The target was the B5 domain of the phenylalanine-tRNA ligase beta subunit from Chlamydia muridarum. Its binding site spanned helices, strands and adjoining loops, and mixed charged side chains with hydrophobic ones. The binder was an antibody Fv.

Target sequence: SDPLSLNIRPKTLKRLLDLSLSPSEIAEKLSPLGFQTIAEESSVRVEVPLYRHDIQEETDLVEEICRTTPFVQKTQKILP

Starting Fv: VH: EVQLVQSGAEVKKPGASVKVSCKASGYTFTYDTMHWVRQAPGQGLEWIGGIYLGNGIAFYRRKFQGRVTMTADTSTSTVYMELSSLRSEDTAVYYCARFGIIDDPDDDYWGQGTLVTVSS VL: DVQVTQSPSSLSASVGDRVTITCRSSQSLETFVRIDRLSWYLHKPGKAPQLLIYEASNRASGVPDRFSGSGSGTDFTLTISSLQPEDFATYYCQQKKSKIRTFGQGTKVEIK

The predicted pose of the binder on its target:
């Protein structure tokens, strides 16, 4: 079957993680994790590798960025 | 202005199929999910399934697996839900919806609903 | 599957009353970013459902101040501080943590 395509948006990352990232910066964070990405004007189109059954929605991509961004992980531990 | 406009009411006999359409307008048809929800008379809202618009992959609640098919036509910005082997308990108003994503209530839009009546 | 259960199933109230509806989830709806993925909807016959509250406590655009959401993890509450005539409807919680969405069974709020 076809690979899943998702969008991830800078505004979602700002709301959920308080991170200000451009589409190109989001693509740079996801590409090393095996995602194929195309940065667009207000979002990033992401093709999910078939072996990543755990990635099904935009928020799953947000979690990937959160896990790989040490500053956000420290901030989460401080917040109640 | 975002709108989801559904096809009109249907009357079907048991054992038949129904195909409901949902046309989106007022936004770029994007790599997002369209959901289908129904409400039978006297019952609550019941989620049926969804379809990723980017690649047309659908996923369904288990009780509907095998009886429901969801498809999308990006050239017309239209999503379809077909329910087969209809029974009287399938009588309901069927809605298409884009649910609010965790980050933006502006993504919460519903169609006007389509009444499907199954009677012998 | 993640199940959500509402209480009560129905209630009768007068205009001006404070109304409280609860929603309990079989699993925590909190993500590791500490956002609870629970929404509240209002539904009237003949109309599409209307989003009231998202992420447990945030009011959607245009929703009056009398609606508030609270709670976290598995226990959530919708409060209407002073019930108005237009608030007589059925209210649903919905979990959005899983791609398989689930709604509570609904709470019908009726006028005395």
């Amino acid at each position: 079957s076809d690979p899943l395509s998702l969008n991830i948006r800078p505004k979602t990352l700002k709301r959920l993680l308080d991170l200000s990232l451009s589409p190109s910066e989001i693509a740079e964070k996801l590409s090393p994790l095996g995602f194929q990405t195309i940065a667009e004007e207000s979002s990033v189109r992401v093709e999910v590798p078939l072996y990543r059954h755990d990635i099904q929605e935009e928020t799953d991509l947000v979690e990937e960025i959160c896990r790989t961004t040490p500053f956000v992980q420290k901030t989460q531990k401080i917040l109640p | 202005e975002v709108q989801l406009v559904q096809s009109g009411a249907e009357v079907k006999k048991p054992g038949a199929s129904v195909k409901v359409s949902c046309k989106a307008s007022g936004y770029t048809f994007t790599y997002d999910t369209m959901h289908w929800v129904r409400q039978a008379p006297g019952q609550g809202l019941e989620w049926i399934g969804g379809i990723y618009l980017g690649n047309g992959i659908a996923f369904y609640r288990r009780k509907f697996q095998g009886r429901v098919t969801m498809t999308a036509d990006t050239s017309t910005s239209t999503v379809y839900m077909e329910l087969s082997s209809l029974r009287s308990e399938d009588t309901a108003v069927y809605y298409c919806a884009r649910f609010g994503i965790i980050d933006d209530p502006d993504d919460d839009y519903w169609g006007q609903g389509t009444l499907v009546t199954v009677s012998s | 599957d993640v199940q959500v259960t509402q209480s009560p199933s129905s209630l009768s109230a007068s205009v001006g009353d404070r109304v409280t509806i609860t929603c309990r989830s079989s699993q925590s709806l909190e993500t590791f970013v500490r956002i609870d993925r629970l929404s509240w909807y209002l539904h009237k016959p003949g109309k599409a459902p209307q989003l009231l509250i998202y992420e447990a406590s945030n009011r959607a655009s245009g929703v009056p101040d009398r609606f508030s959401g609270s709670g976290s993890g598995t226990d959530f509450t919708l409060t209407i501080s002073s019930l108005q005539p237009e608030d007589f409807a059925t209210y649903y919680c919905q979990q959005k943590k899983s791609k398989i969405r689930t709604f509570g069974q609904g709470t019908k709020v009726e006028i005395k």

All structures and effects on binding described here were computed rather than measured, so they may not hold in an experiment. Residues are numbered sequentially along each chain, and those of the antibody are marked heavy or light.

In the starting model, the heavy chain lay against the target's N-terminal segment and a basic patch formed by Arg9, Lys11 and Arg15. The light chain mainly faced an acidic stretch around target Glu57 and Glu63. Each variant was built on, and compared with, the best design so far, called the template.

## Variant 1: heavy Asn55Phe

Heavy Asn55, in CDR-H2, formed a hydrogen bond to the backbone of target Pro3. With phenylalanine in its place, the modelled interaction got weaker, and the starting design remained the template. No reliable binding geometry emerged for this variant. A phenyl ring cannot make the amide's hydrogen bond, which may account for the loss.

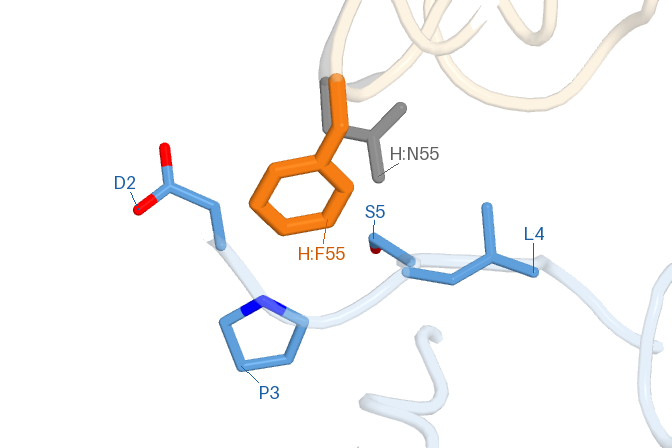
Heavy Asn55Phe, with the old side chain in gray, the new one in orange, and target Asp2, Pro3, Leu4 and Ser5 in blue. Throughout, dashed lines are the polar contacts of just the one model drawn; the text counts only contacts that most of the models share.

## Variant 2: heavy Asp104Trp

In CDR-H3, heavy Asp104 made a salt bridge with target Lys11. Its replacement by tryptophan was expected to reduce affinity and was dropped. The model was too uncertain to show new contacts, but a bulky, neutral indole was probably a poor substitute for a carboxylate paired with lysine.

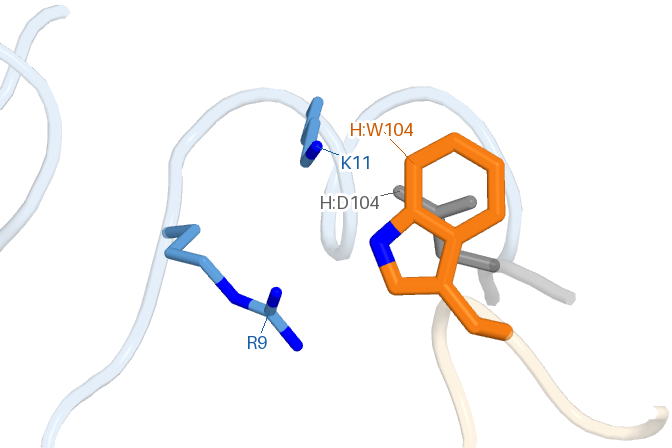
Heavy Asp104Trp beside target Arg9 and Lys11.

## Variant 3: light Ser98Lys

Light Ser98, in CDR-L3, only grazed target Glu57. When it became lysine, the modelled interface improved, and this variant became the template. The new side chain formed a salt bridge with target Asp60, while heavy Ile102 gained packing against target Thr12. Lysine's length and positive charge likely let it engage an acidic group beyond serine's reach.

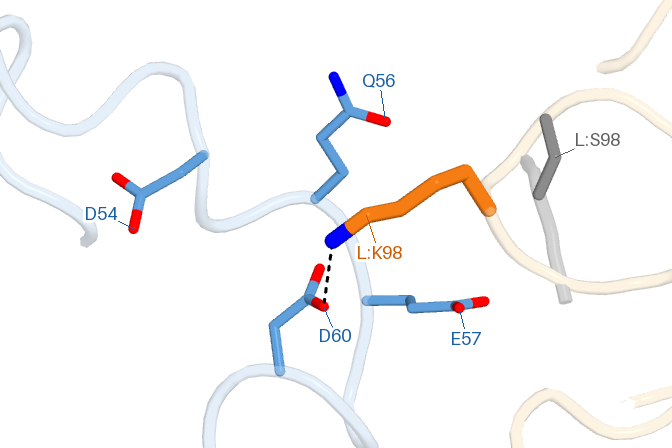
Light Ser98Lys with target Asp54, Gln56, Glu57 and Asp60.

## Variant 4: light Phe32Leu

In the new template, light Phe32 of CDR-L1 rested on the helical target residues Thr59, Val62 and Glu63. Exchanging it for leucine left the modelled interaction about as strong as before, so phenylalanine stayed.

Leucine lay against target Glu63 and hydrogen-bonded to it through its own backbone, and light Lys98 gained a hydrogen bond to the backbone of target Asp54. However, heavy Ile102 lost its packing with target Leu16 and Thr59, as did light Arg34 with target Leu79. These gains and losses may have cancelled.

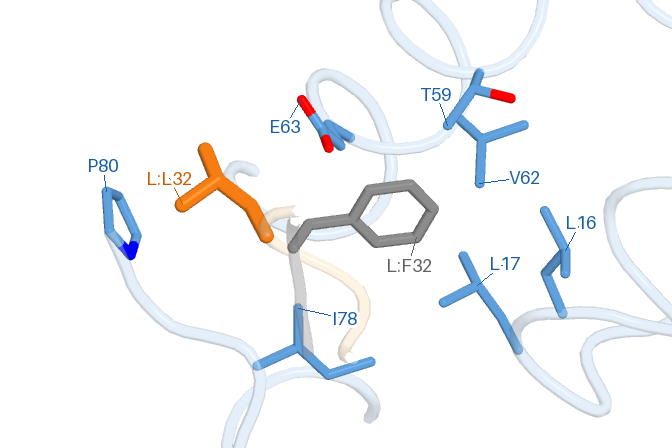
Light Phe32Leu among target residues including Thr59, Val62 and Glu63.

## Variant 5: light Arg34Gln

Glutamine was tried in place of light Arg34, a CDR-L1 residue that leaned on target Lys77 and Leu79. Predicted affinity was essentially unchanged, and the template was kept. Glutamine made only glancing contact with target Ile78 and Leu79. Either the arginine's packing was worth little, or removing a positive charge near a target lysine made up for its loss.

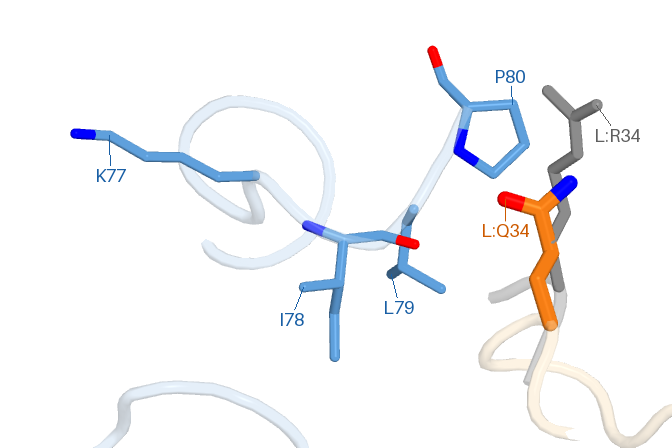
Light Arg34Gln near target Lys77, Ile78, Leu79 and Pro80.

## Variant 6: heavy Arg98Asp

Heavy Arg98, at the base of CDR-H3, had no persistent contact with the target, and aspartate reversed its charge. The modelled interface neither improved nor deteriorated appreciably, so the replacement was not adopted.

Aspartate found no stable partner either. Light Lys98 and Lys99 gained contacts around target Asp54 and Gln56, while packing was lost between heavy Ile102 and target Leu16 and between light Arg34 and target Leu79. The position seemed too peripheral for its charge to matter much.

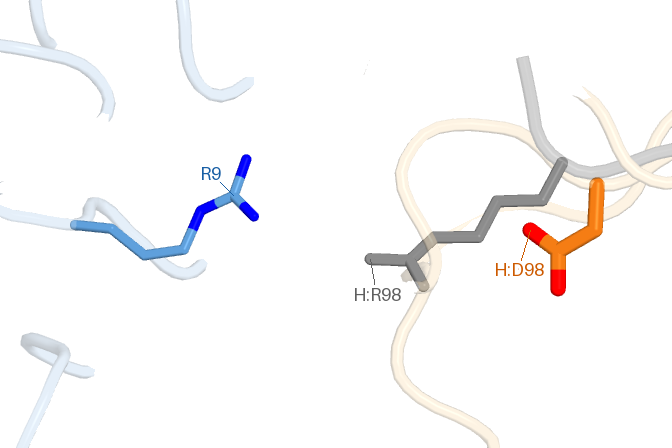
Heavy Arg98Asp shown with target Arg9.

## Variant 7: heavy Ile101Val

Heavy Ile101 of CDR-H3 sat against target Glu57, and valine shortened it by one carbon. The modelled interface deteriorated, and isoleucine was retained. Valine merely brushed target Glu58, which suggested that the extra carbon was needed to reach the surface. Even a conservative replacement can loosen a close fit.

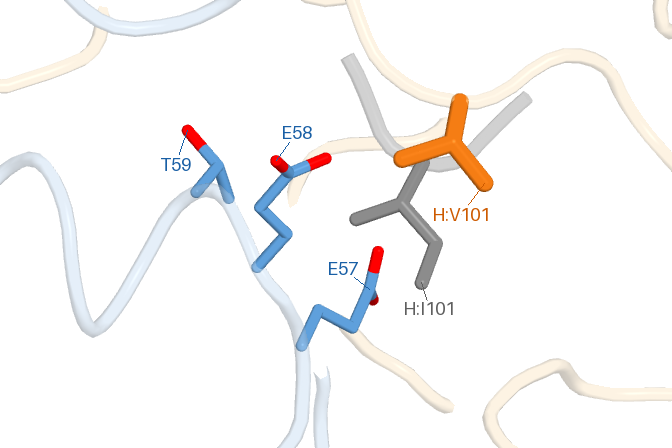
Heavy Ile101Val next to target Glu57, Glu58 and Thr59.

## Variant 8: light Val33Ser

Light Val33, in CDR-L1, made only faint contact with target Leu17, Lys77 and Ile78. Serine at this position was expected to enhance affinity and was carried into the template.

Serine hydrogen-bonded to target Glu63 through both its hydroxyl and its backbone, and nestled against target Cys66. The Fv also shifted on the target. Heavy Ile101 now met target Thr59, and heavy Ile102 packed against target Lys11 and Arg15, although it gave up its backbone hydrogen bond to Arg15 and its contact with target Glu58. Heavy Tyr52 lost touch with target Leu6. Anchoring a loosely engaged position to the helix probably helped, though the shift may have contributed too.

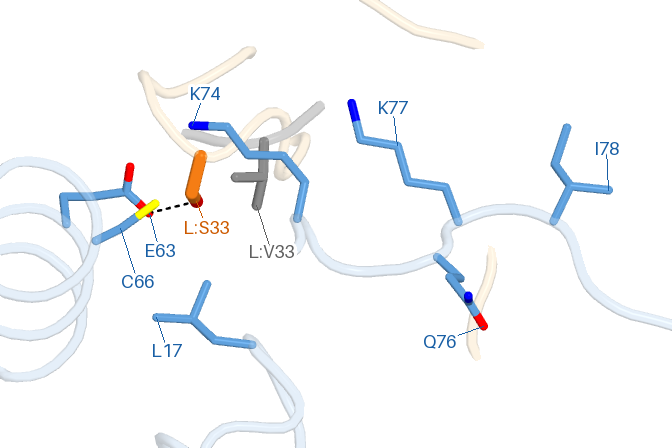
Light Val33Ser with target residues including Leu17, Glu63, Cys66 and Gln76.

## Variant 9: light Lys99Arg

Light Lys99 of CDR-L3 lay along target Gln56, and a change to arginine preserved its charge. The modelled interaction got stronger, making this variant the template. Arginine packed against both Gln56 and Glu57 of the target, and heavy Tyr52 regained target Leu6. No new salt bridge appeared, so the likely benefit was better coverage of this target loop by the broad, flat guanidinium group.

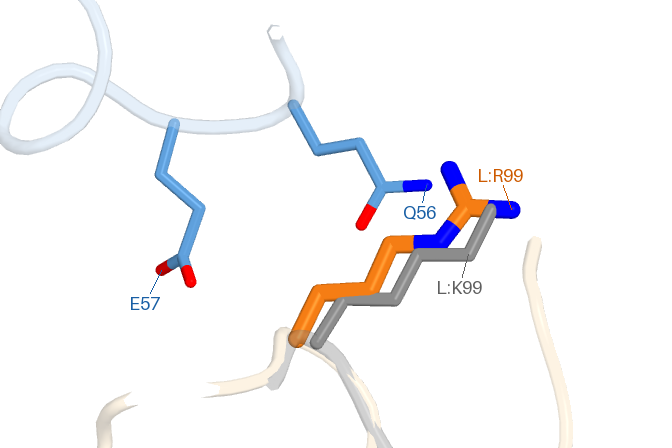
Light Lys99Arg beside target Gln56 and Glu57.

## Variant 10: light Ser33Tyr

In the template, light Ser33 made backbone hydrogen bonds to target Glu63 and Gln76, bonded to Glu63 through its hydroxyl, and touched target Cys66. Replacing it with the much larger tyrosine made little difference to predicted affinity, and serine stayed.

Tyrosine lacked those hydrogen bonds but spread across target Leu16, Leu17, Val62, Glu63 and Cys66. Light Phe32 gained packing with target Glu63 as light Thr31 lost its hydrogen bond there, and light Glu55 traded contact with target Leu16 for a salt bridge to target Arg15. Broad packing apparently compensated for the missing hydrogen bonds.

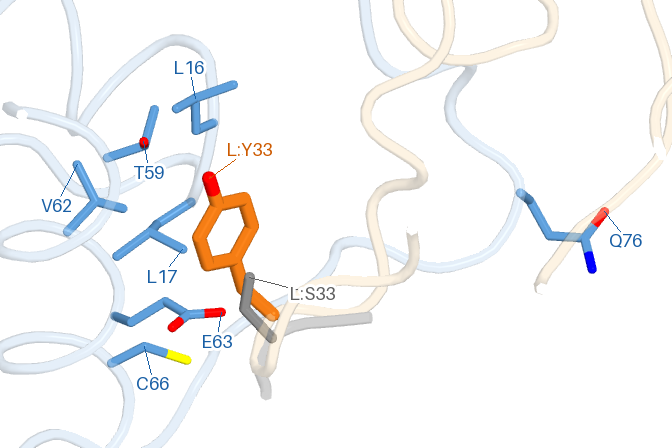
Light Ser33Tyr among target residues including Leu16, Leu17, Val62, Glu63 and Cys66.

## Variant 11: light Ser33Leu

Leucine offered a purely aliphatic alternative to light Ser33 and its hydrogen bonds with target Glu63 and Gln76. The result was a weaker modelled interaction, and the variant was set aside.

Leucine touched target Leu16, Glu63 and Cys66, and light Phe32 gained packing with Glu63. Meanwhile heavy Ile101 lost target Thr59, and heavy Ile102 lost target Lys11 and Arg15. Leucine seemed to sacrifice serine's hydrogen bonds without covering as much surface as tyrosine.

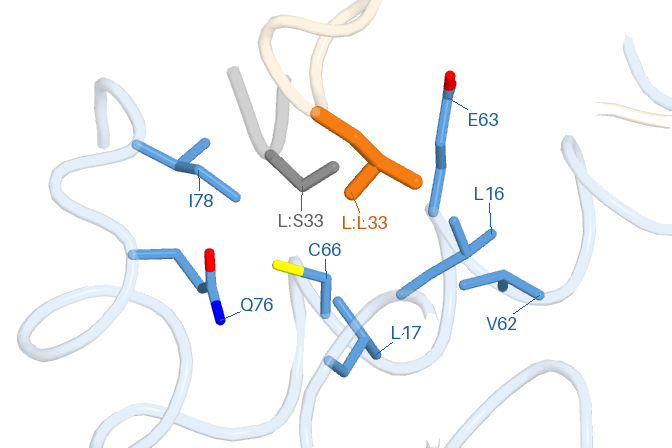
Light Ser33Leu with target residues including Leu16, Glu63 and Cys66.

## Variant 12: heavy Tyr52Ile

Heavy Tyr52, in CDR-H2, packed against target Leu4, Leu6 and Gln56 and hydrogen-bonded to the Gln56 backbone. Isoleucine here was expected to reduce affinity, so tyrosine was kept.

Isoleucine only skimmed target Leu4 and Ser5. The hydrogen bond from heavy Asn55 to target Pro3 also disappeared, along with the packing of light Glu55 against target Leu16 and of light Arg99 against target Glu57. Tyrosine's ring and hydroxyl probably bridged two target segments that the shorter side chain could not span.

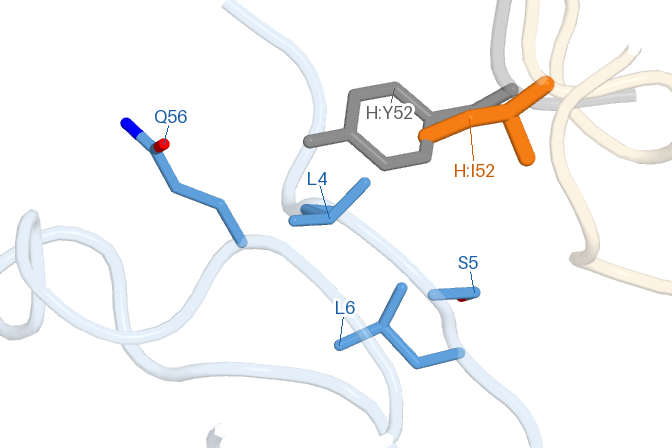
Heavy Tyr52Ile near target Leu4, Ser5, Leu6 and Gln56.

## Variant 13: light Lys96Tyr

Light Lys96 of CDR-L3 had only marginal contact with target Glu57. On its replacement by tyrosine, the modelled interface deteriorated sharply, and the template stood. The variant could not be placed on the target with confidence, and the lysine's slight contact did not explain so large an effect. Its charge may have complemented the acidic surface from a distance, or the ring may have disturbed the loop.

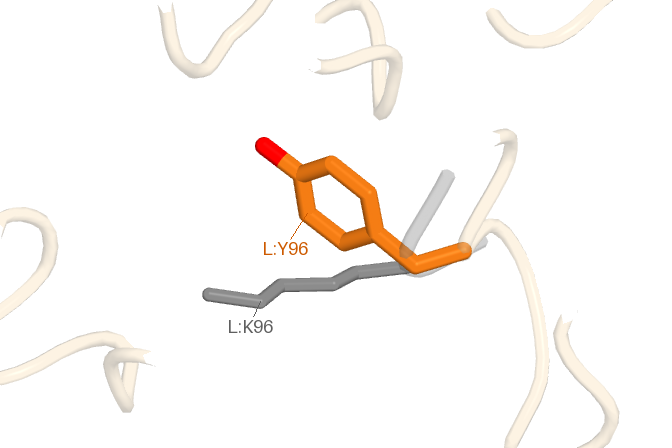
Light Lys96Tyr, with no target residue close enough to be drawn.

## Variant 14: light Ser33Asp

Aspartate, small and polar but also charged, replaced light Ser33, which had engaged target Glu63, Cys66 and Gln76. The modelled interaction got much weaker, and serine was retained.

Aspartate scarcely reached target Leu16, and the Fv shifted. Heavy Tyr31 lost its contacts with target Ser5 and Arg45, although heavy Asn55 picked up Ser5 and light Phe32 picked up target Val62 and Glu63. Repulsion between the new carboxylate and target Glu63 was the likely cause.

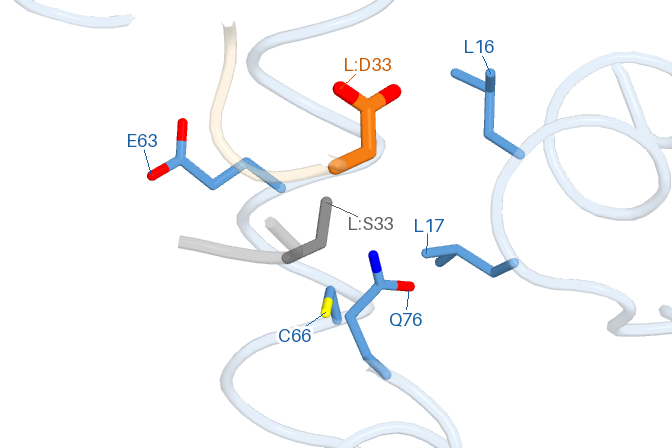
Light Ser33Asp with target Leu16, Leu17, Glu63, Cys66 and Gln76.

## Variant 15: heavy Asp104Tyr

Heavy Asp104, still paired with target Lys11, was changed to tyrosine. This replacement was expected to reduce affinity greatly and was not kept. As with tryptophan, no dependable arrangement of the complex emerged. Both results fitted a need for the salt bridge, though neither separated the loss of charge from the added bulk.

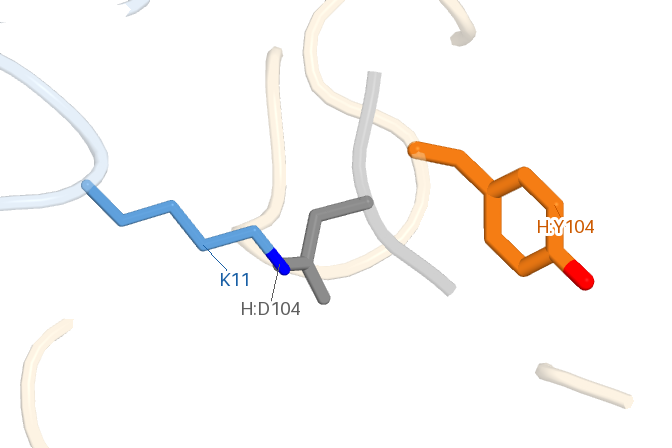
Heavy Asp104Tyr beside target Lys11.

## The highest-ranked design

The best design was variant 9, carrying light Val33Ser + Ser98Lys + Lys99Arg. Its interface was modelled with confidence, and its predicted interaction was far stronger than that of the starting Fv.

Final Fv: VH: EVQLVQSGAEVKKPGASVKVSCKASGYTFTYDTMHWVRQAPGQGLEWIGGIYLGNGIAFYRRKFQGRVTMTADTSTSTVYMELSSLRSEDTAVYYCARFGIIDDPDDDYWGQGTLVTVSS VL: DVQVTQSPSSLSASVGDRVTITCRSSQSLETFSRIDRLSWYLHKPGKAPQLLIYEASNRASGVPDRFSGSGSGTDFTLTISSLQPEDFATYYCQQKKKRIRTFGQGTKVEIK

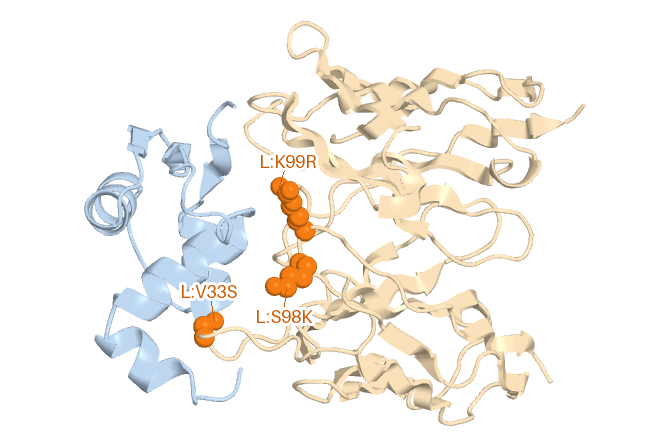
The whole final complex, with the target in pale blue, the Fv in pale orange, and the side chains that differ from the start as orange spheres.

## What the predictions favored

Facing the target's acidic stretch, the predictions favored long, positive side chains in CDR-L3: lysine at light 96 and 98 and arginine at light 99, alongside light Arg101, which paired with target Glu57. The salt bridge first seen for light Lys98 was not among the final contacts, so its lasting role was less certain. Opposite target Glu63 and Cys66, light 33 did best with a hydrogen-bonding serine or a broadly packing tyrosine. Valine and leucine were less suitable, and aspartate was strongly disfavored.

On the heavy chain, the models favored Tyr52 and Asn55 for their bonds to the target backbone, the full reach of Ile101, and an acidic Asp104 against target Lys11. Heavy Tyr31 and Ile102 supplied further packing and heavy Asp107 paired with target Arg9, though none of these was varied. The changes to avoid were shortening the packing residues at heavy 52 and 101, placing a negative charge beside target Glu63, and putting aromatic rings at heavy 55, heavy 104 or light 96.